The starting design is a 122-residue nanobody (VHH) against a DUF3168 domain-containing protein from Cyclobacteriaceae. Every structure and binding effect here is a computed prediction, presumably a reasonable guess, and none has been measured.

Target sequence: MSIEEIIYNVLSESEDLKSIFGDNIHPLTSKKQKLPALMYTIFLTDVNHSKNSKSIMDIYTLRLHIFSEDYKEVIDAVDIIKELLDYKELVDDDNNILIDLIRFISYTDEYEEKPELFNRSIDFSIHKVN

Starting nanobody: QVQLQESGGGLVQAGGSLRLSCAASGTTDSLSYAGWYRQAPGKERELVASIYGSGRTAYADSVKGRFTISRDNAKNTVYLQMNSLKPEDTAVYYCAVELLGRTLRLHVRLYWGQGTQVTVSS

Predicted complex (target, then binder):
Amino acid sequence: MSIEEIIYNVLSESEDLKSIFGDNIHPLTSKKQKLPALMYTIFLTDVNHSKNSKSIMDIYTLRLHIFSEDYKEVIDAVDIIKELLDYKELVDDDNNILIDLIRFISYTDEYEEKPELFNRSIDFSIHKVN
Amino acid sequence: QVQLQESGGGLVQAGGSLRLSCAASGTTDSLSYAGWYRQAPGKERELVASIYGSGRTAYADSVKGRFTISRDNAKNTVYLQMNSLKPEDTAVYYCAVELLGRTLRLHVRLYWGQGTQVTVSS
């Protein structure tokens, strides 16, 4: 199961996130979206190899982008996302570890000129032992 | 092992009030999502009220203005205040909760109570 599939399942199944975004949770796209929207990108940022050149741990950056016309929704979404993801291990239904650690890194406010659009990006590191 | 203890059901006359409680024990995890569901004989289980980790609430149209969901995070307990009860509210009421701790699950796991009977006589 890919890291992208894992992250999609966690975000899309959260009742708290669904209460704000409904089904509008998906990878970042340049296409115009209904609001509010939660979009994300995942980058491999570090690969830690053993002496035999096989990766033993990968570090990804998960960047979530929150778009809303309502600033209160953005603040609420940030709080929900941090509570959901920060300092977590992730397991499947059989308790096998899929992600060893997710940790909050940072966030930034972004302002769009028109319409009244609030945008915040929030970053997490994801550690996956191979 | 997580256990949910539901209480507060019973027999009440139409127009009366009941308060349901659902307490989670056997865990250090905190409440996130909580919902009250009901199932009348011969009908499918339906969502009645929900409260989210953010504190947001939602209600079925049939109970809006009469029922109030709330919670006490210190006690890991969720409540359903039911006012102006009608015979149509007669059902077994179930709580369902999502718990958040150090371990995040690939698929949401809801914990369900065993149910409490609410009977509203005309």

Residues are numbered sequentially along each chain, with no antibody numbering scheme. The binder's CDR3 runs alongside the target strand Y87 to V91, pairing with it through backbone hydrogen bonds. Binder L104 rests on target V10, K88 and L90, binder L106 on target M1, I6, N9, D92 and L98, and binder H107 and V108 on target E13. CDR1 and CDR2 face a helical surface that includes target E15, D16, S19, D76 and I80.

Each candidate is compared with its parent, the best design up to that point. Mutations always refer to the binder.

## Candidate 1: L106->N

In CDR3, L106 packs against target M1, I6, N9, D92 and L98, and its backbone pairs with target V91. With asparagine here, predicted affinity falls sharply. The candidate has no reliable pose, so its contacts are unknown. A polar amide is probably a poor substitute for leucine among these largely hydrophobic neighbors.

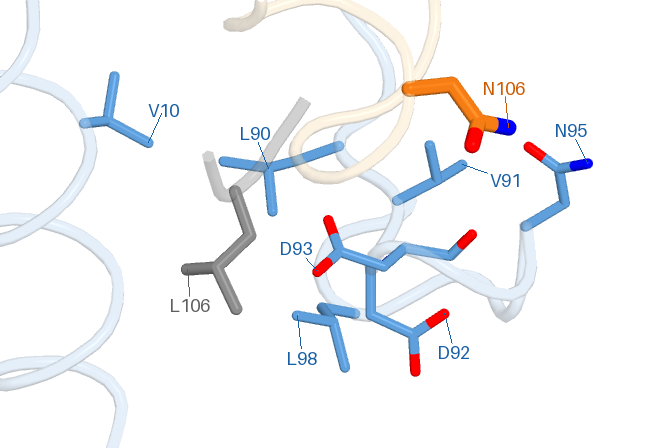
L106->N laid onto the parent's pose near target V10, L90, V91 and L98, with the old side chain gray, the new one orange and target residues blue. Each close-up shows one of several predicted models, with close polar atoms joined by dashes; the description keeps to bonds found in a majority of the models.

## Candidate 2: E98->Q

E98 in CDR3 only grazes target E15. Changing it to glutamine is computed to be strongly favorable, and this candidate becomes the parent. Q98 packs on E15 and hydrogen-bonds to the backbone of target E13 and E15. The amide likely helps by removing a negative charge from an acidic neighborhood while adding a hydrogen-bond donor. The gain comes although binder R56 loses its salt bridge to target D76 and binder H107 stops packing on E13.

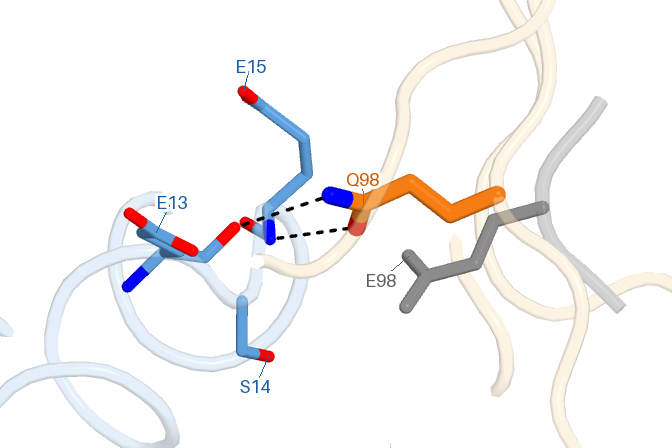
E98->Q beside target E13, S14 and E15.

## Candidate 3: L104->F

L104 lies in the paired stretch of CDR3, with its side chain on target V10, K88 and L90. Predicted affinity falls with phenylalanine. F104 keeps those partners and the backbone bonds to target E89 and V91, but binder L106 loses its packing on target D92 and L98. The rigid ring may fit this space less well than leucine.

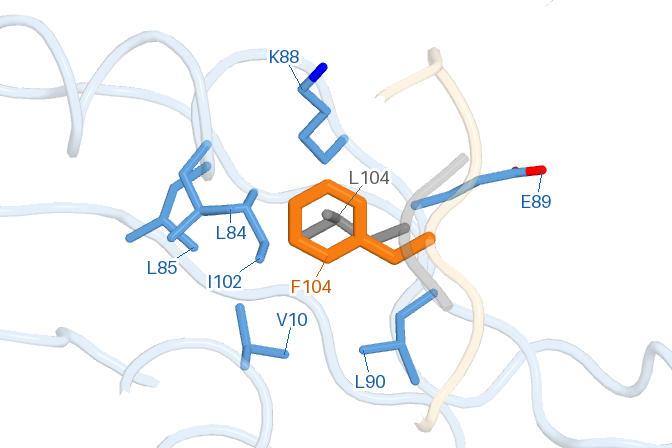
L104->F among target V10, L84, K88 and L90.

## Candidate 4: S32->E and R105->S

S32 in CDR1 hydrogen-bonds to target D16. R105 in CDR3 packs on target V91 and hydrogen-bonds to N95 and the backbone of D92 and D93. Together, the mutations are computed to be unfavorable. E32 puts a negative charge close to D16, while S105 loses the arginine's hydrogen bonds and only brushes the target. Repulsion, lost contacts or both could be responsible.

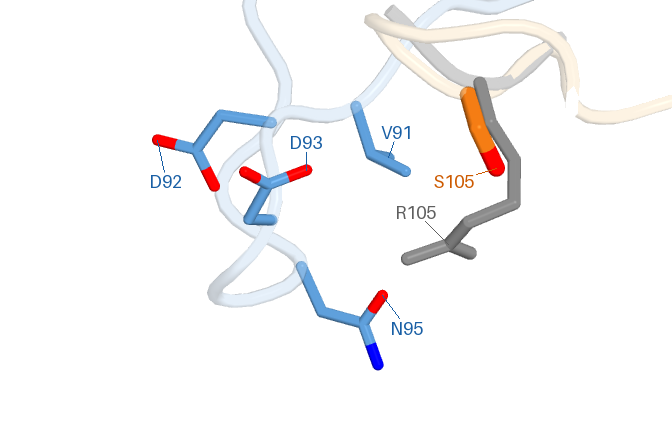
R105->S near target V91, D92, D93 and N95.

## Candidate 5: G53->V and V108->L

G53 in CDR2 makes a backbone hydrogen bond to target D16. V108 in CDR3 makes one to target E13 and also packs against it. Predicted affinity rises, and both mutations pass into the new parent. The backbone bonds remain, V53 adds packing on target D16 and I80, and L108 reaches target S14, although binder L100 lets go of target E83. The larger side chains plausibly fill spare room, but their shares of the gain cannot be separated.

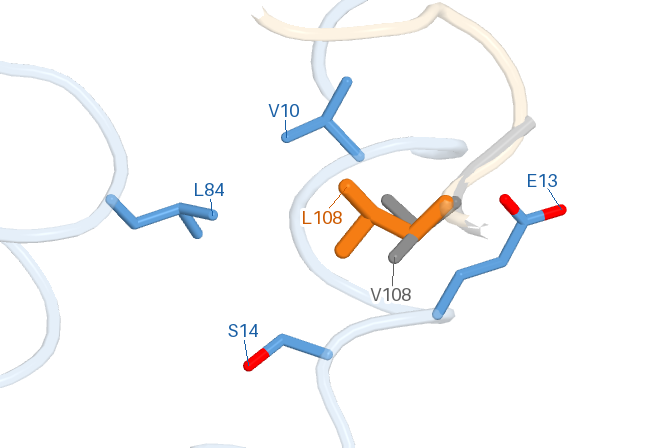
V108->L next to target V10, E13, S14 and L84.

## Candidate 6: R102->F

R102 in CDR3 rests on target Y87 and pairs with the backbone of target E89. Phenylalanine leaves predicted affinity about the same, so the parent stays. F102 keeps both contacts and also packs on target K88 and E89. The extra packing brings no clear benefit, which suggests that this position contributes mostly through its backbone.

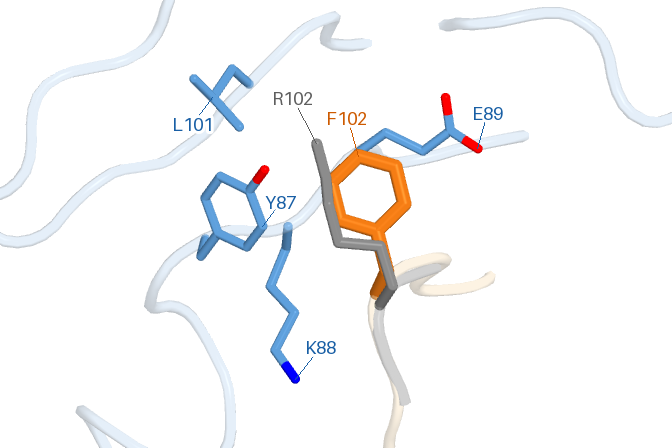
R102->F along target Y87, K88 and E89.

## Candidate 7: R102->K and L104->R

In the parent, R102 touches target Y87, and L104 sits against target V10, K88 and L90. The double mutation is computed to be unfavorable. K102 reproduces the arginine's contacts, while R104 keeps its backbone pairing but no longer packs on K88. Binder L100 regains target E83. A positive charge in a partly hydrophobic site beside a lysine makes R104 the likelier cause, though it is not tested alone.

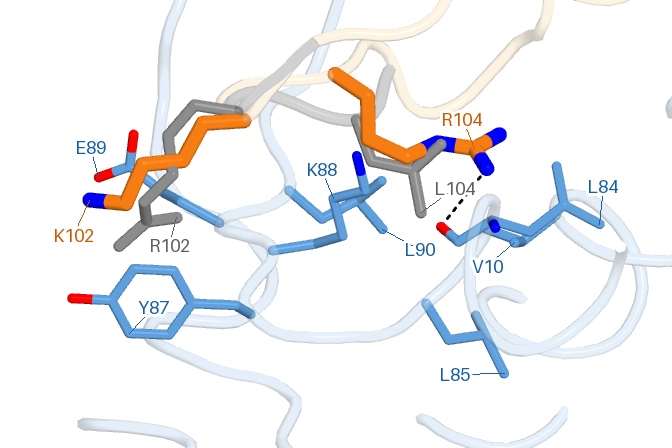
R102->K and L104->R facing target V10, Y87, K88 and L90.

## Candidate 8: R102->S

Serine replaces the long side chain with which R102 rests on target Y87. The effect is computed to be roughly neutral. S102 loses Y87 and retains only the backbone pairing with target E89. Since aromatic, charged and small polar residues all perform similarly, the main chain appears to be what matters here.

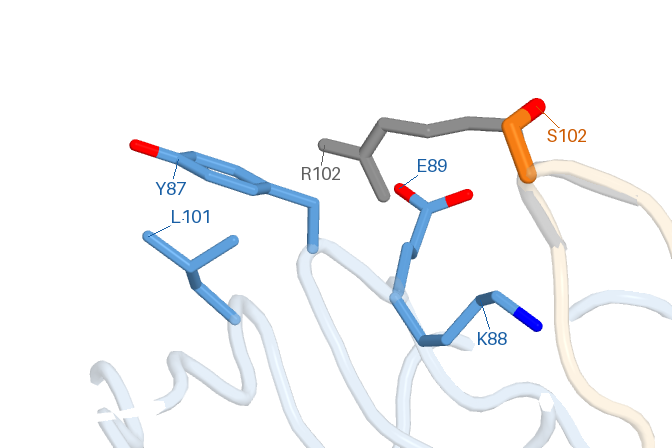
R102->S beside target Y87, K88 and E89.

## Candidate 9: V53->S

V53 packs on target D16 and I80 and bonds to D16 through its backbone. With serine, predicted affinity holds steady, and the parent keeps valine. S53 preserves the backbone bond and trades the packing for another hydrogen bond to D16. The polar contact may offset the hydrophobic one, or this side chain may simply matter little.

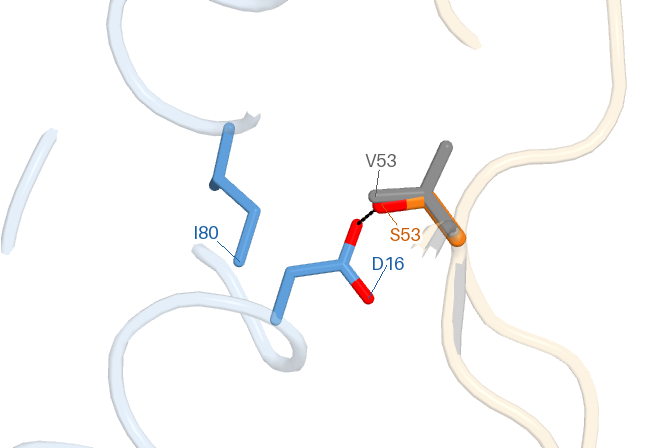
V53->S near target D16 and I80.

## Candidate 10: R109->D

R109 in CDR3 makes only glancing contact with target D93. Reversing its charge hardly moves predicted affinity. D109 has no consistent contact with the target, so it is probably too far from the acidic surface for its charge to count.

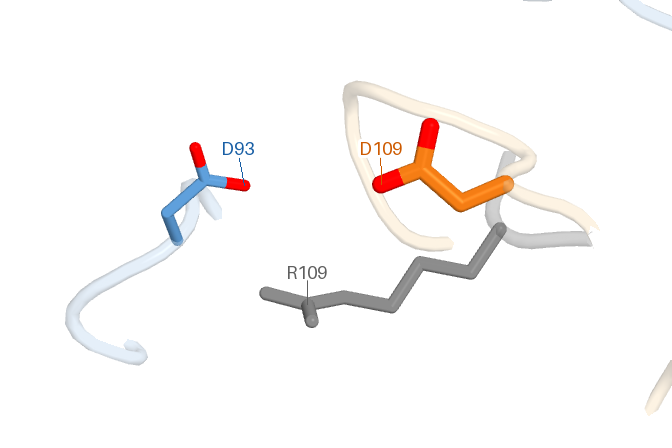
R109->D shown with target D93.

## Candidate 11: L100->V

L100 in CDR3 packs on target L84. Shortening it to valine is computed to make little difference. V100 packs on the neighboring target E83 instead, and one modest contact seems to substitute for the other.

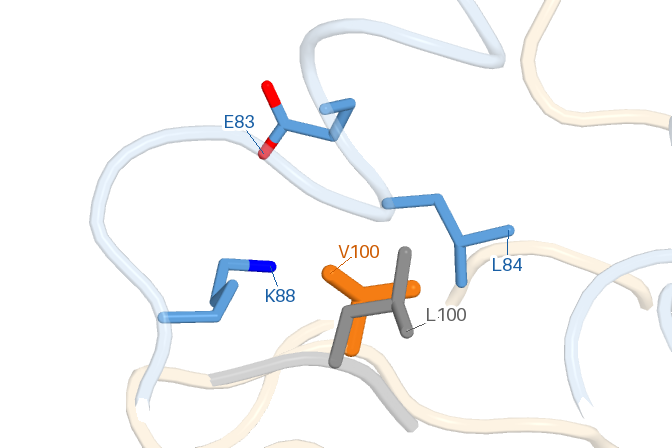
L100->V near target E83, L84 and K88.

## Candidate 12: L104->F

This mutation returns on a parent that now carries V53 and L108, with L104 still on target V10, K88 and L90. Predicted affinity again falls. F104 keeps all of leucine's contacts and adds target L84, so lost contacts do not explain the result. The shared outcome on two parents suggests that the site prefers leucine's size and shape.

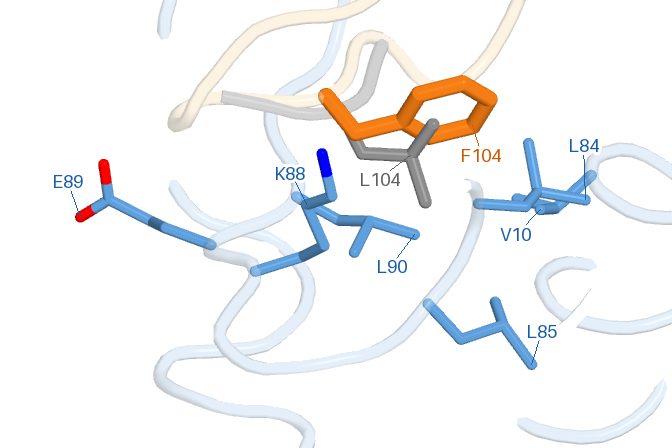
L104->F surrounded by target V10, L84, K88 and L90.

## Candidate 13: L108->I

L108 packs on target E13 and S14, with a backbone hydrogen bond to E13. Predicted affinity is essentially unchanged by isoleucine. I108 keeps these contacts and adds target V10, while binder L106 packs on target N9. Either isomer appears to cover this patch adequately.

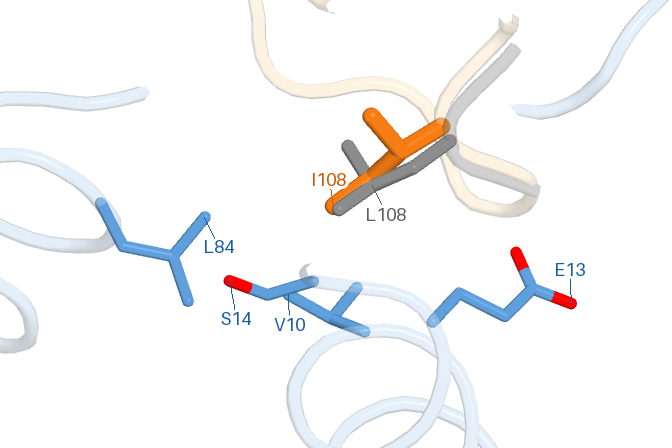
L108->I against target V10, E13 and S14.

## Candidate 14: R56->Y

In the current parent, R56 of CDR2 hydrogen-bonds to target S19. Tyrosine is computed to be about equivalent. Y56 makes no lasting target contact, which implies that the bond to S19 is worth little.

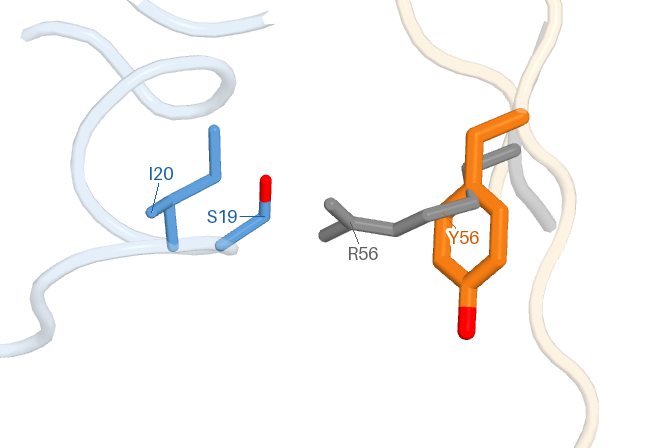
R56->Y near target S19 and I20.

## Candidate 15: T103->V

T103 in CDR3 hydrogen-bonds to target E89 and packs on E89 and V91. Swapping its hydroxyl for a methyl leaves predicted affinity level. V103 touches only V91. The hydrogen bond may gain little over bonds to water, and both residues have the beta-branched shape that suits a strand.

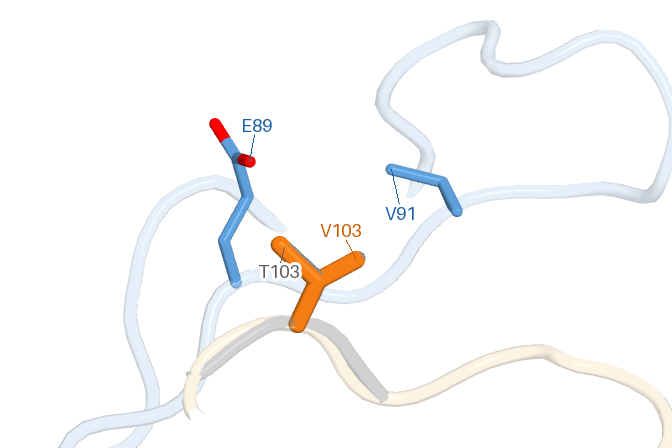
T103->V across from target E89 and V91.

## Candidate 16: Y33->F and R105->N

Y33 in CDR1 packs on target E15. R105 packs on target V91 and hydrogen-bonds to N95 and the backbone of D92. The pair is computed to be near neutral and is not carried forward. F33 still packs on E15, and N105 exchanges the arginine's contacts for a hydrogen bond to target D93. Binder L100 and L106 pick up target E83 and N9, respectively. Neither the tyrosine hydroxyl nor the arginine looks essential, although opposing effects could cancel.

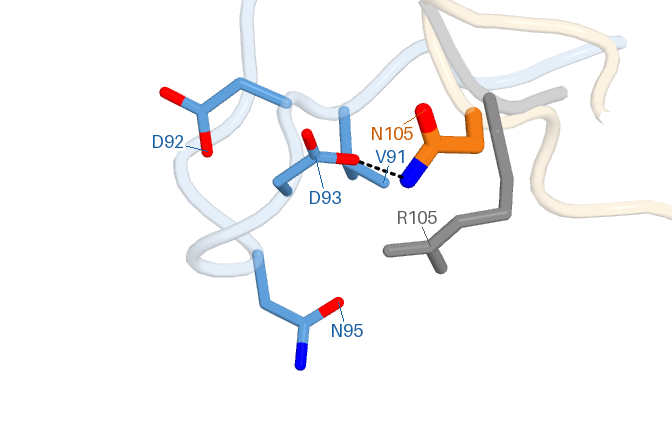
R105->N beside target V91, D92, D93 and N95.

## Candidate 17: Y52->T

Y52 in CDR2 lies across target E15, D16 and S19. Threonine raises predicted affinity, and the candidate becomes the parent. T52 packs on target D16 and I80, and its neighbors gain packing too: binder Y33 on target D16, V53 on target E83 and R56 on target I20. Removing the bulky ring probably lets CDR1 and CDR2 settle more closely against the helices.

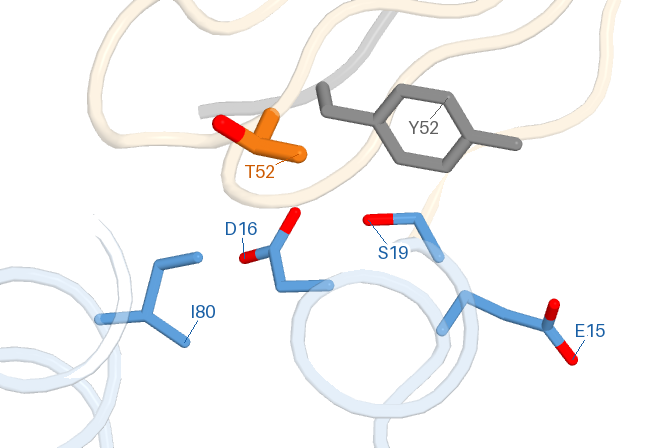
Y52->T among target E15, D16, S19 and I80.

## Candidate 18: Y33->R

Y33 now packs on target E15 and D16 and makes a backbone hydrogen bond to D16. Arginine here is computed to be strongly unfavorable. R33 keeps those contacts but forms no salt bridge with either acid. Binder T52 loses target D16 and I80, and binder R56 loses target I20, while binder S32 gains a hydrogen bond to D16 and L100 packs on E83. The aromatic ring may support the seating of CDR2 in a way that flexible arginine cannot.

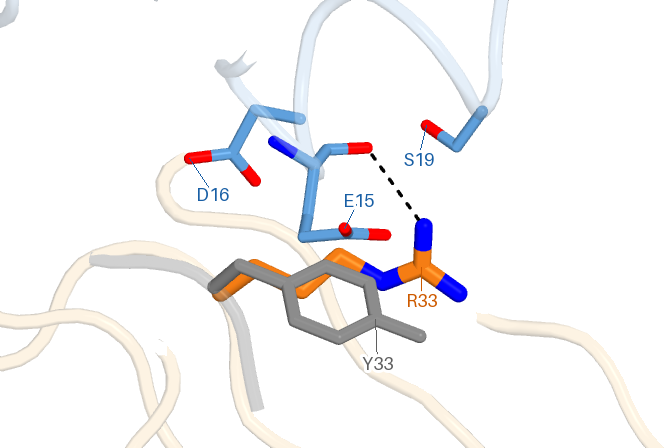
Y33->R next to target E15, D16 and S19.

## The resulting design

The best design overall is candidate 17, which carries Y52->T, G53->V, E98->Q and V108->L. Its predicted affinity is far above that of the start, and its interface is modelled with confidence. In that model, binder R56 forms salt bridges with target E73 and D76.

Final sequence: QVQLQESGGGLVQAGGSLRLSCAASGTTDSLSYAGWYRQAPGKERELVASITVSGRTAYADSVKGRFTISRDNAKNTVYLQMNSLKPEDTAVYYCAVQLLGRTLRLHLRLYWGQGTQVTVSS

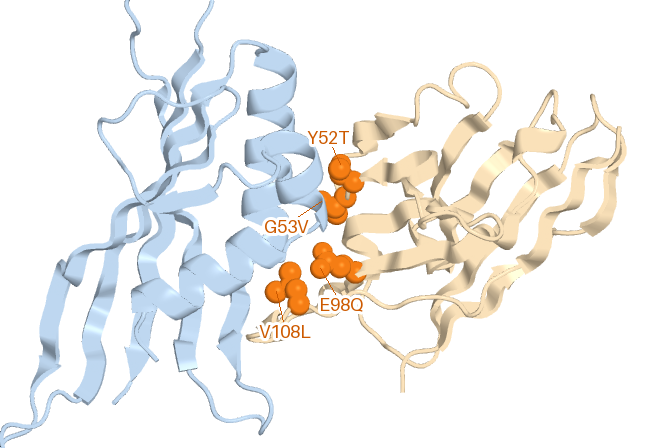
The whole final complex, with the target pale blue, the binder pale orange and side chains that differ from the start as orange spheres.

## What this target wants

The predictions favor a CDR3 that pairs with the target strand at E89 and V91 and anchors itself with leucines at binder positions 104 and 106. Asparagine at 106 is very costly, and phenylalanine at 104 is disfavored, as arginine there probably is too.

Around target E13 to D16, they favor a neutral hydrogen-bonding glutamine at binder position 98 and leucine or isoleucine at 108. They also favor compact threonine over tyrosine at 52, valine or serine at 53, and an aromatic ring at 33. Glutamate is best avoided at 98 and possibly at 32, yet the acidic surface does not make arginine welcome at 33.

Binder positions 56, 100, 102, 103 and 109 tolerate the single substitutions tried, with no clear predicted gain. Position 105 is less certain because it only changes in pairs, and the predictions give most support to a residue there that can hydrogen-bond to the target loop from D92 to N95.